The target is a SnoaL-like domain-containing protein from Actinomycetes. The site considered here combines a helical face, neighbouring strands and several loops, with nonpolar side chains bordered by charged ones.

Target sequence: MTITDIPTELHFEVELFYARQQHLLDGGDIPGFTAAFTEDAVFAVRPAALLTGRQAIGEAMSGLVARFAADGITRHHWFGMRHLTHTADGALRVVYYAMVSHTAADGSVTREPSSVVVDELVRAGDGGLLVASRTITPDTVPG

Starting nanobody, numbered sequentially rather than by an antibody scheme: EVQLVESGGGLVQAGGSLRLSCVASGIKGGIVNMAWYRQPPGNERDWVATIWSKTPNYADSVKGRFTVSRDNAKNTLYLQMNSLEPEDTATYYCWDFGLNIWGQGTLVTVSS

Computed backbone of the complex, before any changes:
Amino acid sequence: MTITDIPTELHFEVELFYARQQHLLDGGDIPGFTAAFTEDAVFAVRPAALLTGRQAIGEAMSGLVARFAADGITRHHWFGMRHLTHTADGALRVVYYAMVSHTAADGSVTREPSSVVVDELVRAGDGGLLVASRTITPDTVPG
Amino acid sequence: EVQLVESGGGLVQAGGSLRLSCVASGIKGGIVNMAWYRQPPGNERDWVATIWSKTPNYADSVKGRFTVSRDNAKNTLYLQMNSLEPEDTATYYCWDFGLNIWGQGTLVTVSS
């Protein structure tokens, strides 16, 4: 079934969007990172961390950046295996795998648990992509 | 390394109150984004409350009865539980979102 395939140009646009957004976050540009979300965006980490709106997302990310800076930890986000589909309401649904590496001051490397992420992307008035929702589900279950 | 240790659980009569503590060690930058979960006997862990940045969020079943707070000078997360019901019986765990680490849990038993 290929009649609803996502065009190659859209795949490329999405790849550039994610690369830009995550380089902004990893470089500490929280305003740049949050500008890639809609004003009322939902950011969730299952099973139950939930933020609504750019301001809340920015404050939470600023807190994490400050925490890891104080601990001397460098974080890089690694997103891959993006699967794109159109939603019934015209948004773009992106399912992908995410890992975040932690490099300590002594050079040792650890990672946060890997996750499956589901984003819904929409178009801004200027045609650029924005994240309307991001839902992160870590692969591990506590217990 | 970072460790989380919960305390304050116990046996309480319905209508009573308890305050749980979760002490974090090994953190230089303070606790920022933390949550409480609970696991009723024989069930999966259920979300109870999150404090993310400055904003607390609560599961509907505990809204108005439970309050999450933190004291960064002590690296401690709190859960104040009022008007306890038998359905609140569970092992309560704290969770650090950024590191995905859990404490060992503290048992709360609410008798009718």

All structures and binding outcomes here are computational predictions, not experimental measurements.

In the starting design, the binder's CDR1 lies against the target helix bearing G63, R67 and D71, while CDR2 meets target A48, A49 and L51. CDR3 reaches target V45, F68 and P113, and its D96 forms a salt bridge with target R67.

## Trial 1: G29E

The CDR1 substitution G29E ranks lower than the starting design, which is retained. G29 makes a backbone hydrogen bond to target D71, whereas the variant cannot be placed reliably on the target. Glutamate may be repelled by D71 or restrict the loop, but the uncertain model settles neither possibility.

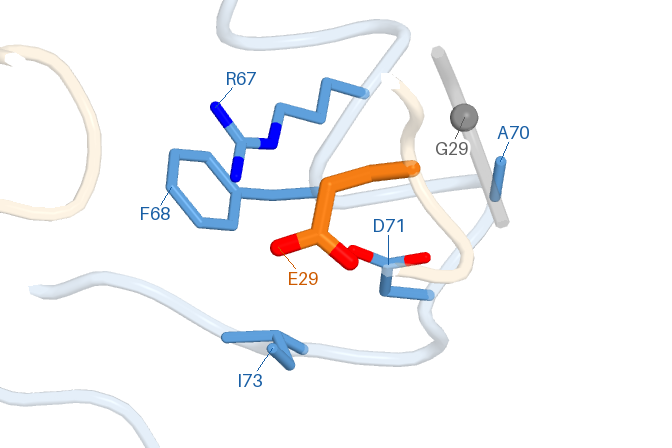
G29E, laid onto the earlier pose near target R67 and D71, with the old side chain gray, the new orange and target residues blue. Each close-up shows one of several predicted models, with close polar atoms joined by dashes; the discussion ignores those that don't recur across predictions.

## Trial 2: A35G, S53G and F97Y

Together, A35G, S53G and F97Y are predicted to be beneficial, and all are carried forward. CDR1 position 35 makes no consistent target contact either way. In CDR2, S53 rests against target E59, while glycine only grazes target A60. In CDR3, tyrosine preserves phenylalanine's aromatic contact with target V45. Binder N57 also gains a hydrogen bond to the target's L50 backbone, which may help, though no single substitution can be credited.

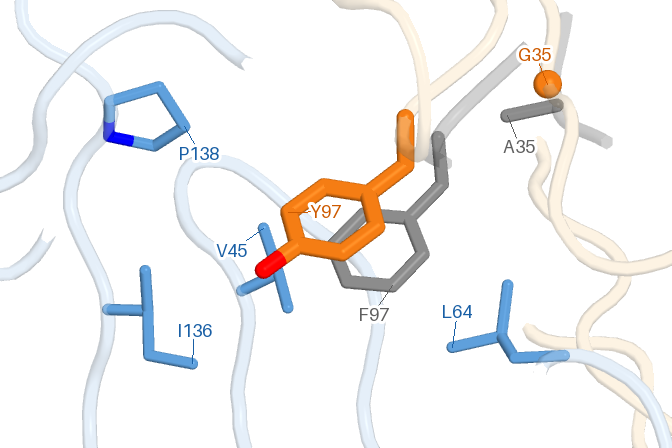
F97Y and A35G, shown with target V45, L64, I136 and P138.

## Trial 3: V32W, N33G and D96S

Combining V32W and N33G in CDR1 with D96S in CDR3 has a strongly negative predicted effect, and the set is discarded. Beforehand, V32 nestles against target G63, L64 and R67, N33 brushes target L64, and D96 pairs with target R67. The variant has no dependable pose. Crowding by tryptophan and removal of the negative charge are plausible but inseparable causes.

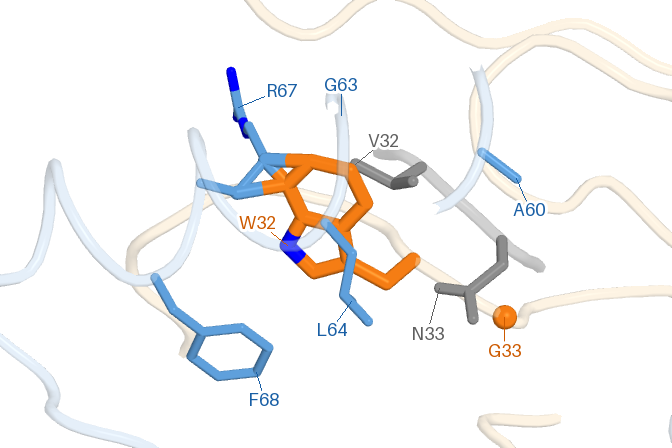
V32W and N33G, shown with target G63, L64 and R67.

## Trial 4: G98P

With G98P in CDR3, the modelled interface improves, giving a new best design so far. Glycine scarcely reaches target H102 and E112, whereas proline lies against target L64 and F68, and binder Y97 gains contact with target P138. The ring probably supplies nonpolar surface while stiffening the loop.

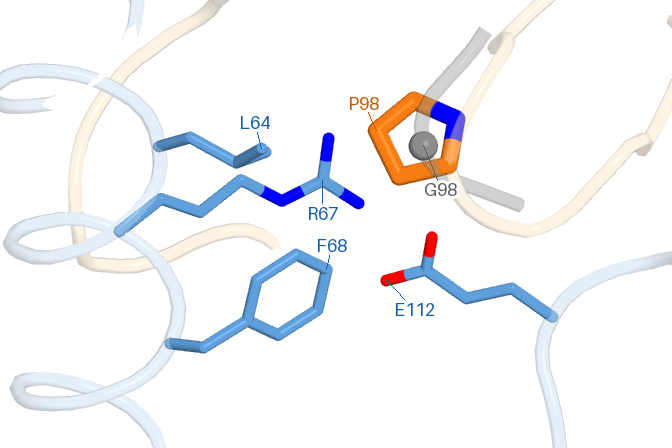
G98P, shown with target L64, R67, F68 and E112.

## Trial 5: I27W, N57W and N100F

The variant carrying I27W, N57W and N100F ranks lower and is set aside. CDR1 position 27 still meets target R67. In CDR2, W57 keeps the hydrogen bond to target L50 and trades contact with target A49 for L50 and L51. In CDR3, F100 adds target V45 and P138 to the existing P113 contact. However, binder T50 loses both its packing and its hydrogen bond at target A48, suggesting that the added bulk collectively displaces CDR2.

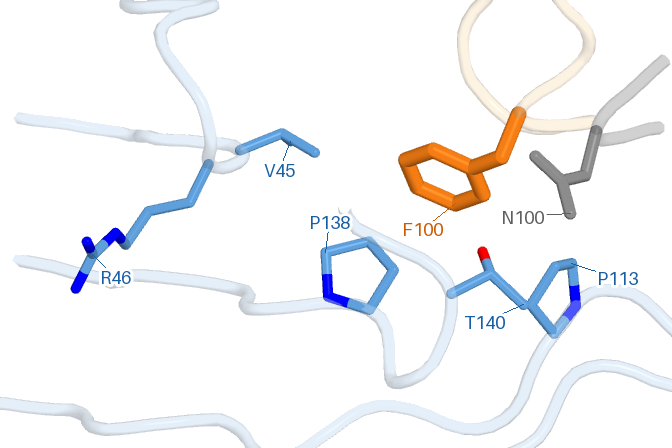
N100F, shown with target V45, P113, P138 and T140.

## Trial 6: D96Y

D96Y, in CDR3, is predicted to bind far more weakly than the best design so far and is dropped. The salt bridge to target R67 becomes a hydrogen bond, and the bond from binder T50 to target A48 disappears. Tyrosine is bulky and neutral, so it probably replaces aspartate poorly beside arginine. Trial 3 also removes this charge, with a similarly large setback.

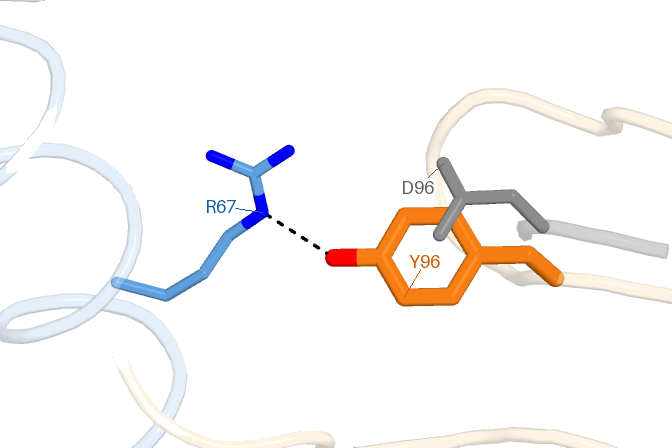
D96Y, shown with target R67.

## Trial 7: T50N

The CDR2 substitution T50N is predicted to be deleterious, so threonine stays. Asparagine touches target A48 and A49 but lacks threonine's hydrogen bond to the A48 backbone, and binder L99 loses target F68. Both side chains are polar, yet the shorter threonine seems better placed to make this bond.

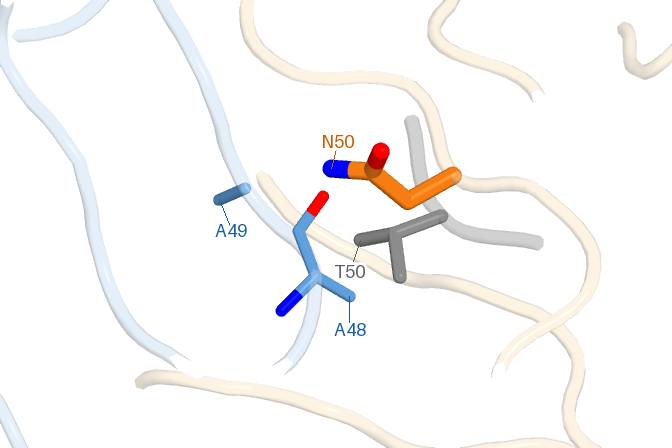
T50N, shown with target A48 and A49.

## Trial 8: N57I

The modelled interface deteriorates with N57I in CDR2, which is not kept. Isoleucine contacts target A49 and L50, but the hydrogen bond to the L50 backbone is gone. Nonpolar packing apparently fails to compensate, even though binder G29 regains its bond to target D71.

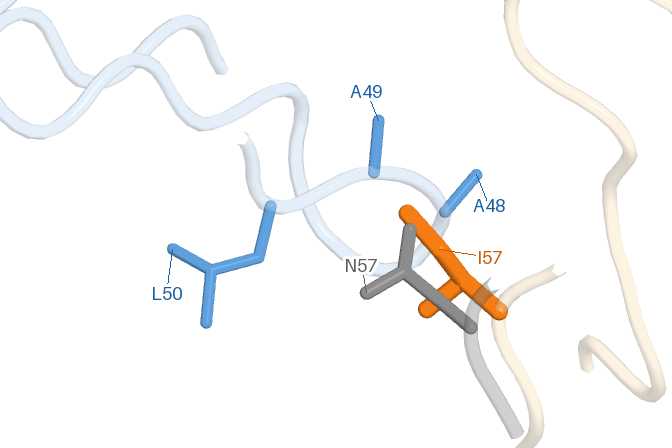
N57I, shown with target A48, A49 and L50.

## Trial 9: W52F

W52F, in CDR2, ranks higher and becomes the best design so far. Tryptophan touches target V45, A49, L51 and A60, while phenylalanine retains only V45 and A49. Binder N33 gains target L64, and binder Y97 loses target P138. The smaller ring may fit this nonpolar patch more comfortably, although the contacts alone do not explain the gain.

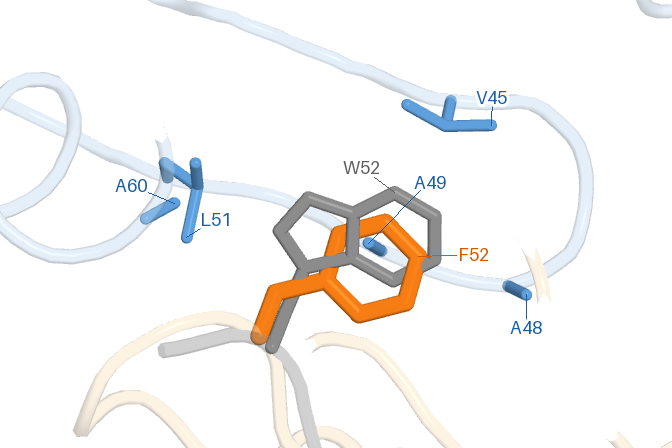
W52F, shown with target V45, A49, L51 and A60.

## Trial 10: P98R

For P98R in CDR3, the predicted effect is strongly negative, and proline remains. Arginine preserves the contacts with target L64 and F68 and adds a salt bridge to target E112, but it also approaches the positively charged target R75. Repulsion and the loss of proline's rigidity may outweigh the new ion pair.

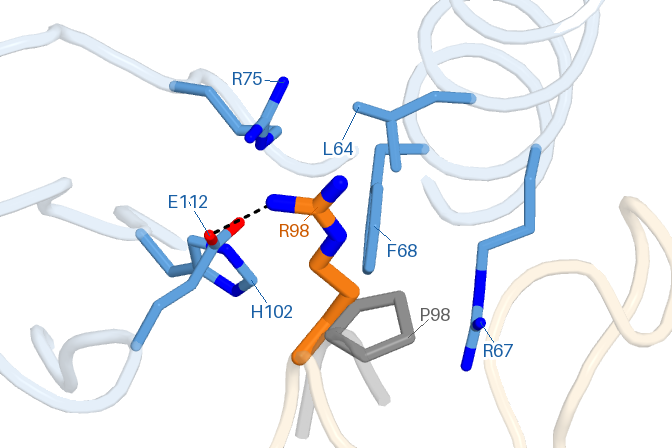
P98R, shown with target L64, F68, R75 and E112.

## Trial 11: F52D

F52D ranks far lower, leaving the best design so far unchanged. This CDR2 position gives up target V45 and A49 and touches only L51, while binder K54 loses target E59. A small, charged side chain is probably costly here because it sheds water without covering the nonpolar surface.

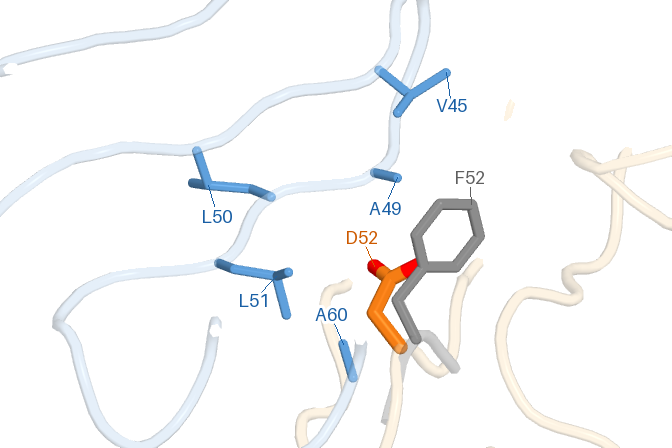
F52D, shown with target V45, A49 and L51.

## Trial 12: N33I

In CDR1, N33I is predicted to bind more weakly and is not adopted. The side chain moves from target L64 to V45 and A49, and binder F52 gains target F43 and L51. These contacts look chemically suitable, but binder T50 loses its hydrogen bond and packing at target A48, which may cost more than they provide.

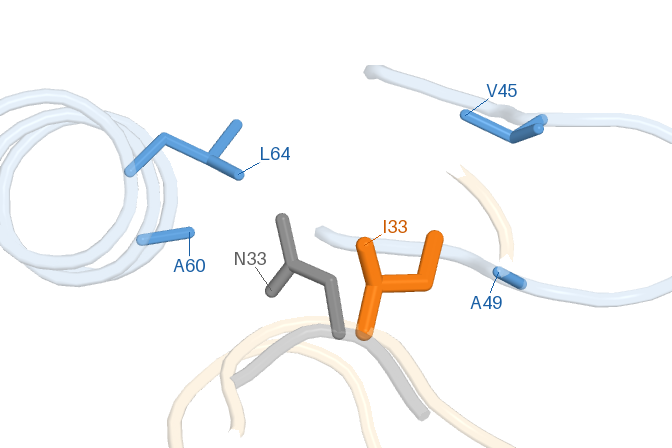
N33I, shown with target V45, A49 and L64.

## Trial 13: K28I, N33F and N100D

The modelled interface improves when K28I, N33F and N100D are combined, and all are carried forward. In CDR1, I28 loses lysine's contact with target A70 but keeps the backbone hydrogen bond to target D71, which binder G29 now also engages. F33 leaves target L64 for V45 and A49, as isoleucine does, but here binder T50 keeps its hydrogen bond. Binder F52 exchanges target V45 for F43 and L51. In CDR3, D100 retains target P113 but loses the hydrogen bond to target T140. The two phenylalanines may cover the nonpolar patch well, though individual contributions are unresolved.

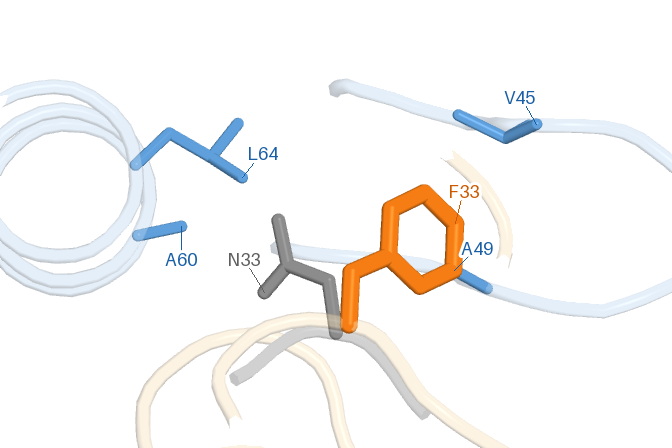
N33F, shown with target V45, A49, A60 and L64.

## Trial 14: F33L, G53N and Y97V

Jointly, F33L, G53N and Y97V are predicted to be deleterious, and none is retained. In CDR1, L33 loses target V45 and only skims A49. In CDR3, V97 loses target P138 and hardly reaches V45. N53 in CDR2 sits more fully against target A60, but binder T50 loses its hydrogen bond. Removing both rings plausibly leaves V45 poorly covered, although the combination obscures the cause.

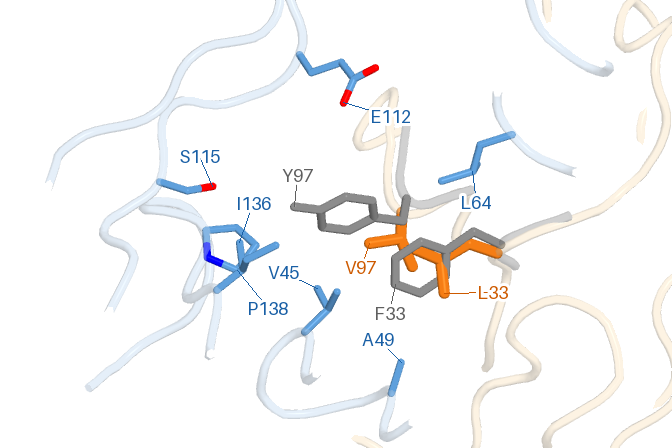
Y97V and F33L, shown with target V45, A49 and P138.

## Trial 15: F52W

Restoring tryptophan in CDR2 with F52W ranks lower, so phenylalanine stays. Tryptophan retains the contacts with target F43, A49, L51, A60, M61 and L64 and adds V45, while binder P98 loses target E112. As in trial 9, broader contact brings no advantage, perhaps because the larger ring fits less well.

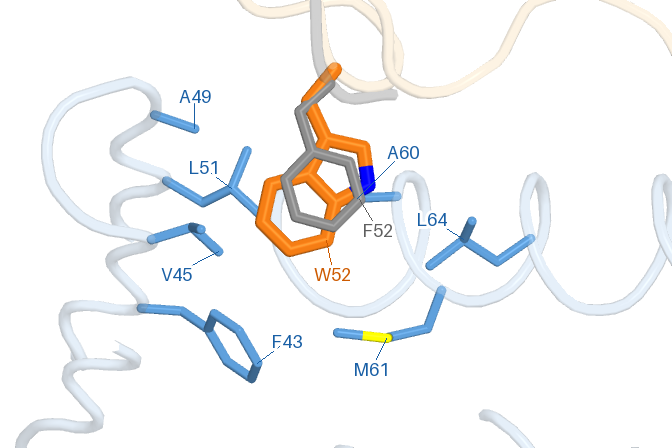
F52W, shown with target F43, V45, A49, L51, A60, M61 and L64.

## The resulting design

The overall best is the design from trial 13, carrying K28I, N33F, A35G, W52F, S53G, F97Y, G98P and N100D. It ranks far higher than the start, and its interface is predicted with confidence.

Final sequence: EVQLVESGGGLVQAGGSLRLSCVASGIIGGIVFMGWYRQPPGNERDWVATIFGKTPNYADSVKGRFTVSRDNAKNTLYLQMNSLEPEDTATYYCWDYPLDIWGQGTLVTVSS

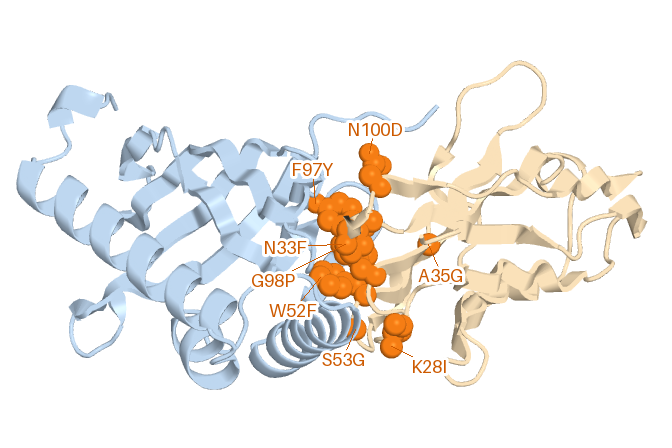
The whole final complex, with the target pale blue, the binder pale orange and side chains that differ from the start as orange spheres.

The predictions favor aromatic coverage of the target's nonpolar patch around V45, A49 and L51. At binder position 52, phenylalanine is preferred to tryptophan and strongly to aspartate. Binder F33 and Y97 complete this cover, though their support comes only from combined substitutions. A compact, rigid proline suits binder position 98, beside target F68.

The predictions also favor keeping the surrounding polar anchors: binder D96 opposite target R67, binder T50 and N57 bonded to the target backbone at A48 and L50, and the CDR1 backbone against target D71. They argue against glutamate at binder position 29, arginine at 98, loss of the negative charge at 96, and extra nonpolar contact obtained at the expense of the T50 or N57 hydrogen bonds.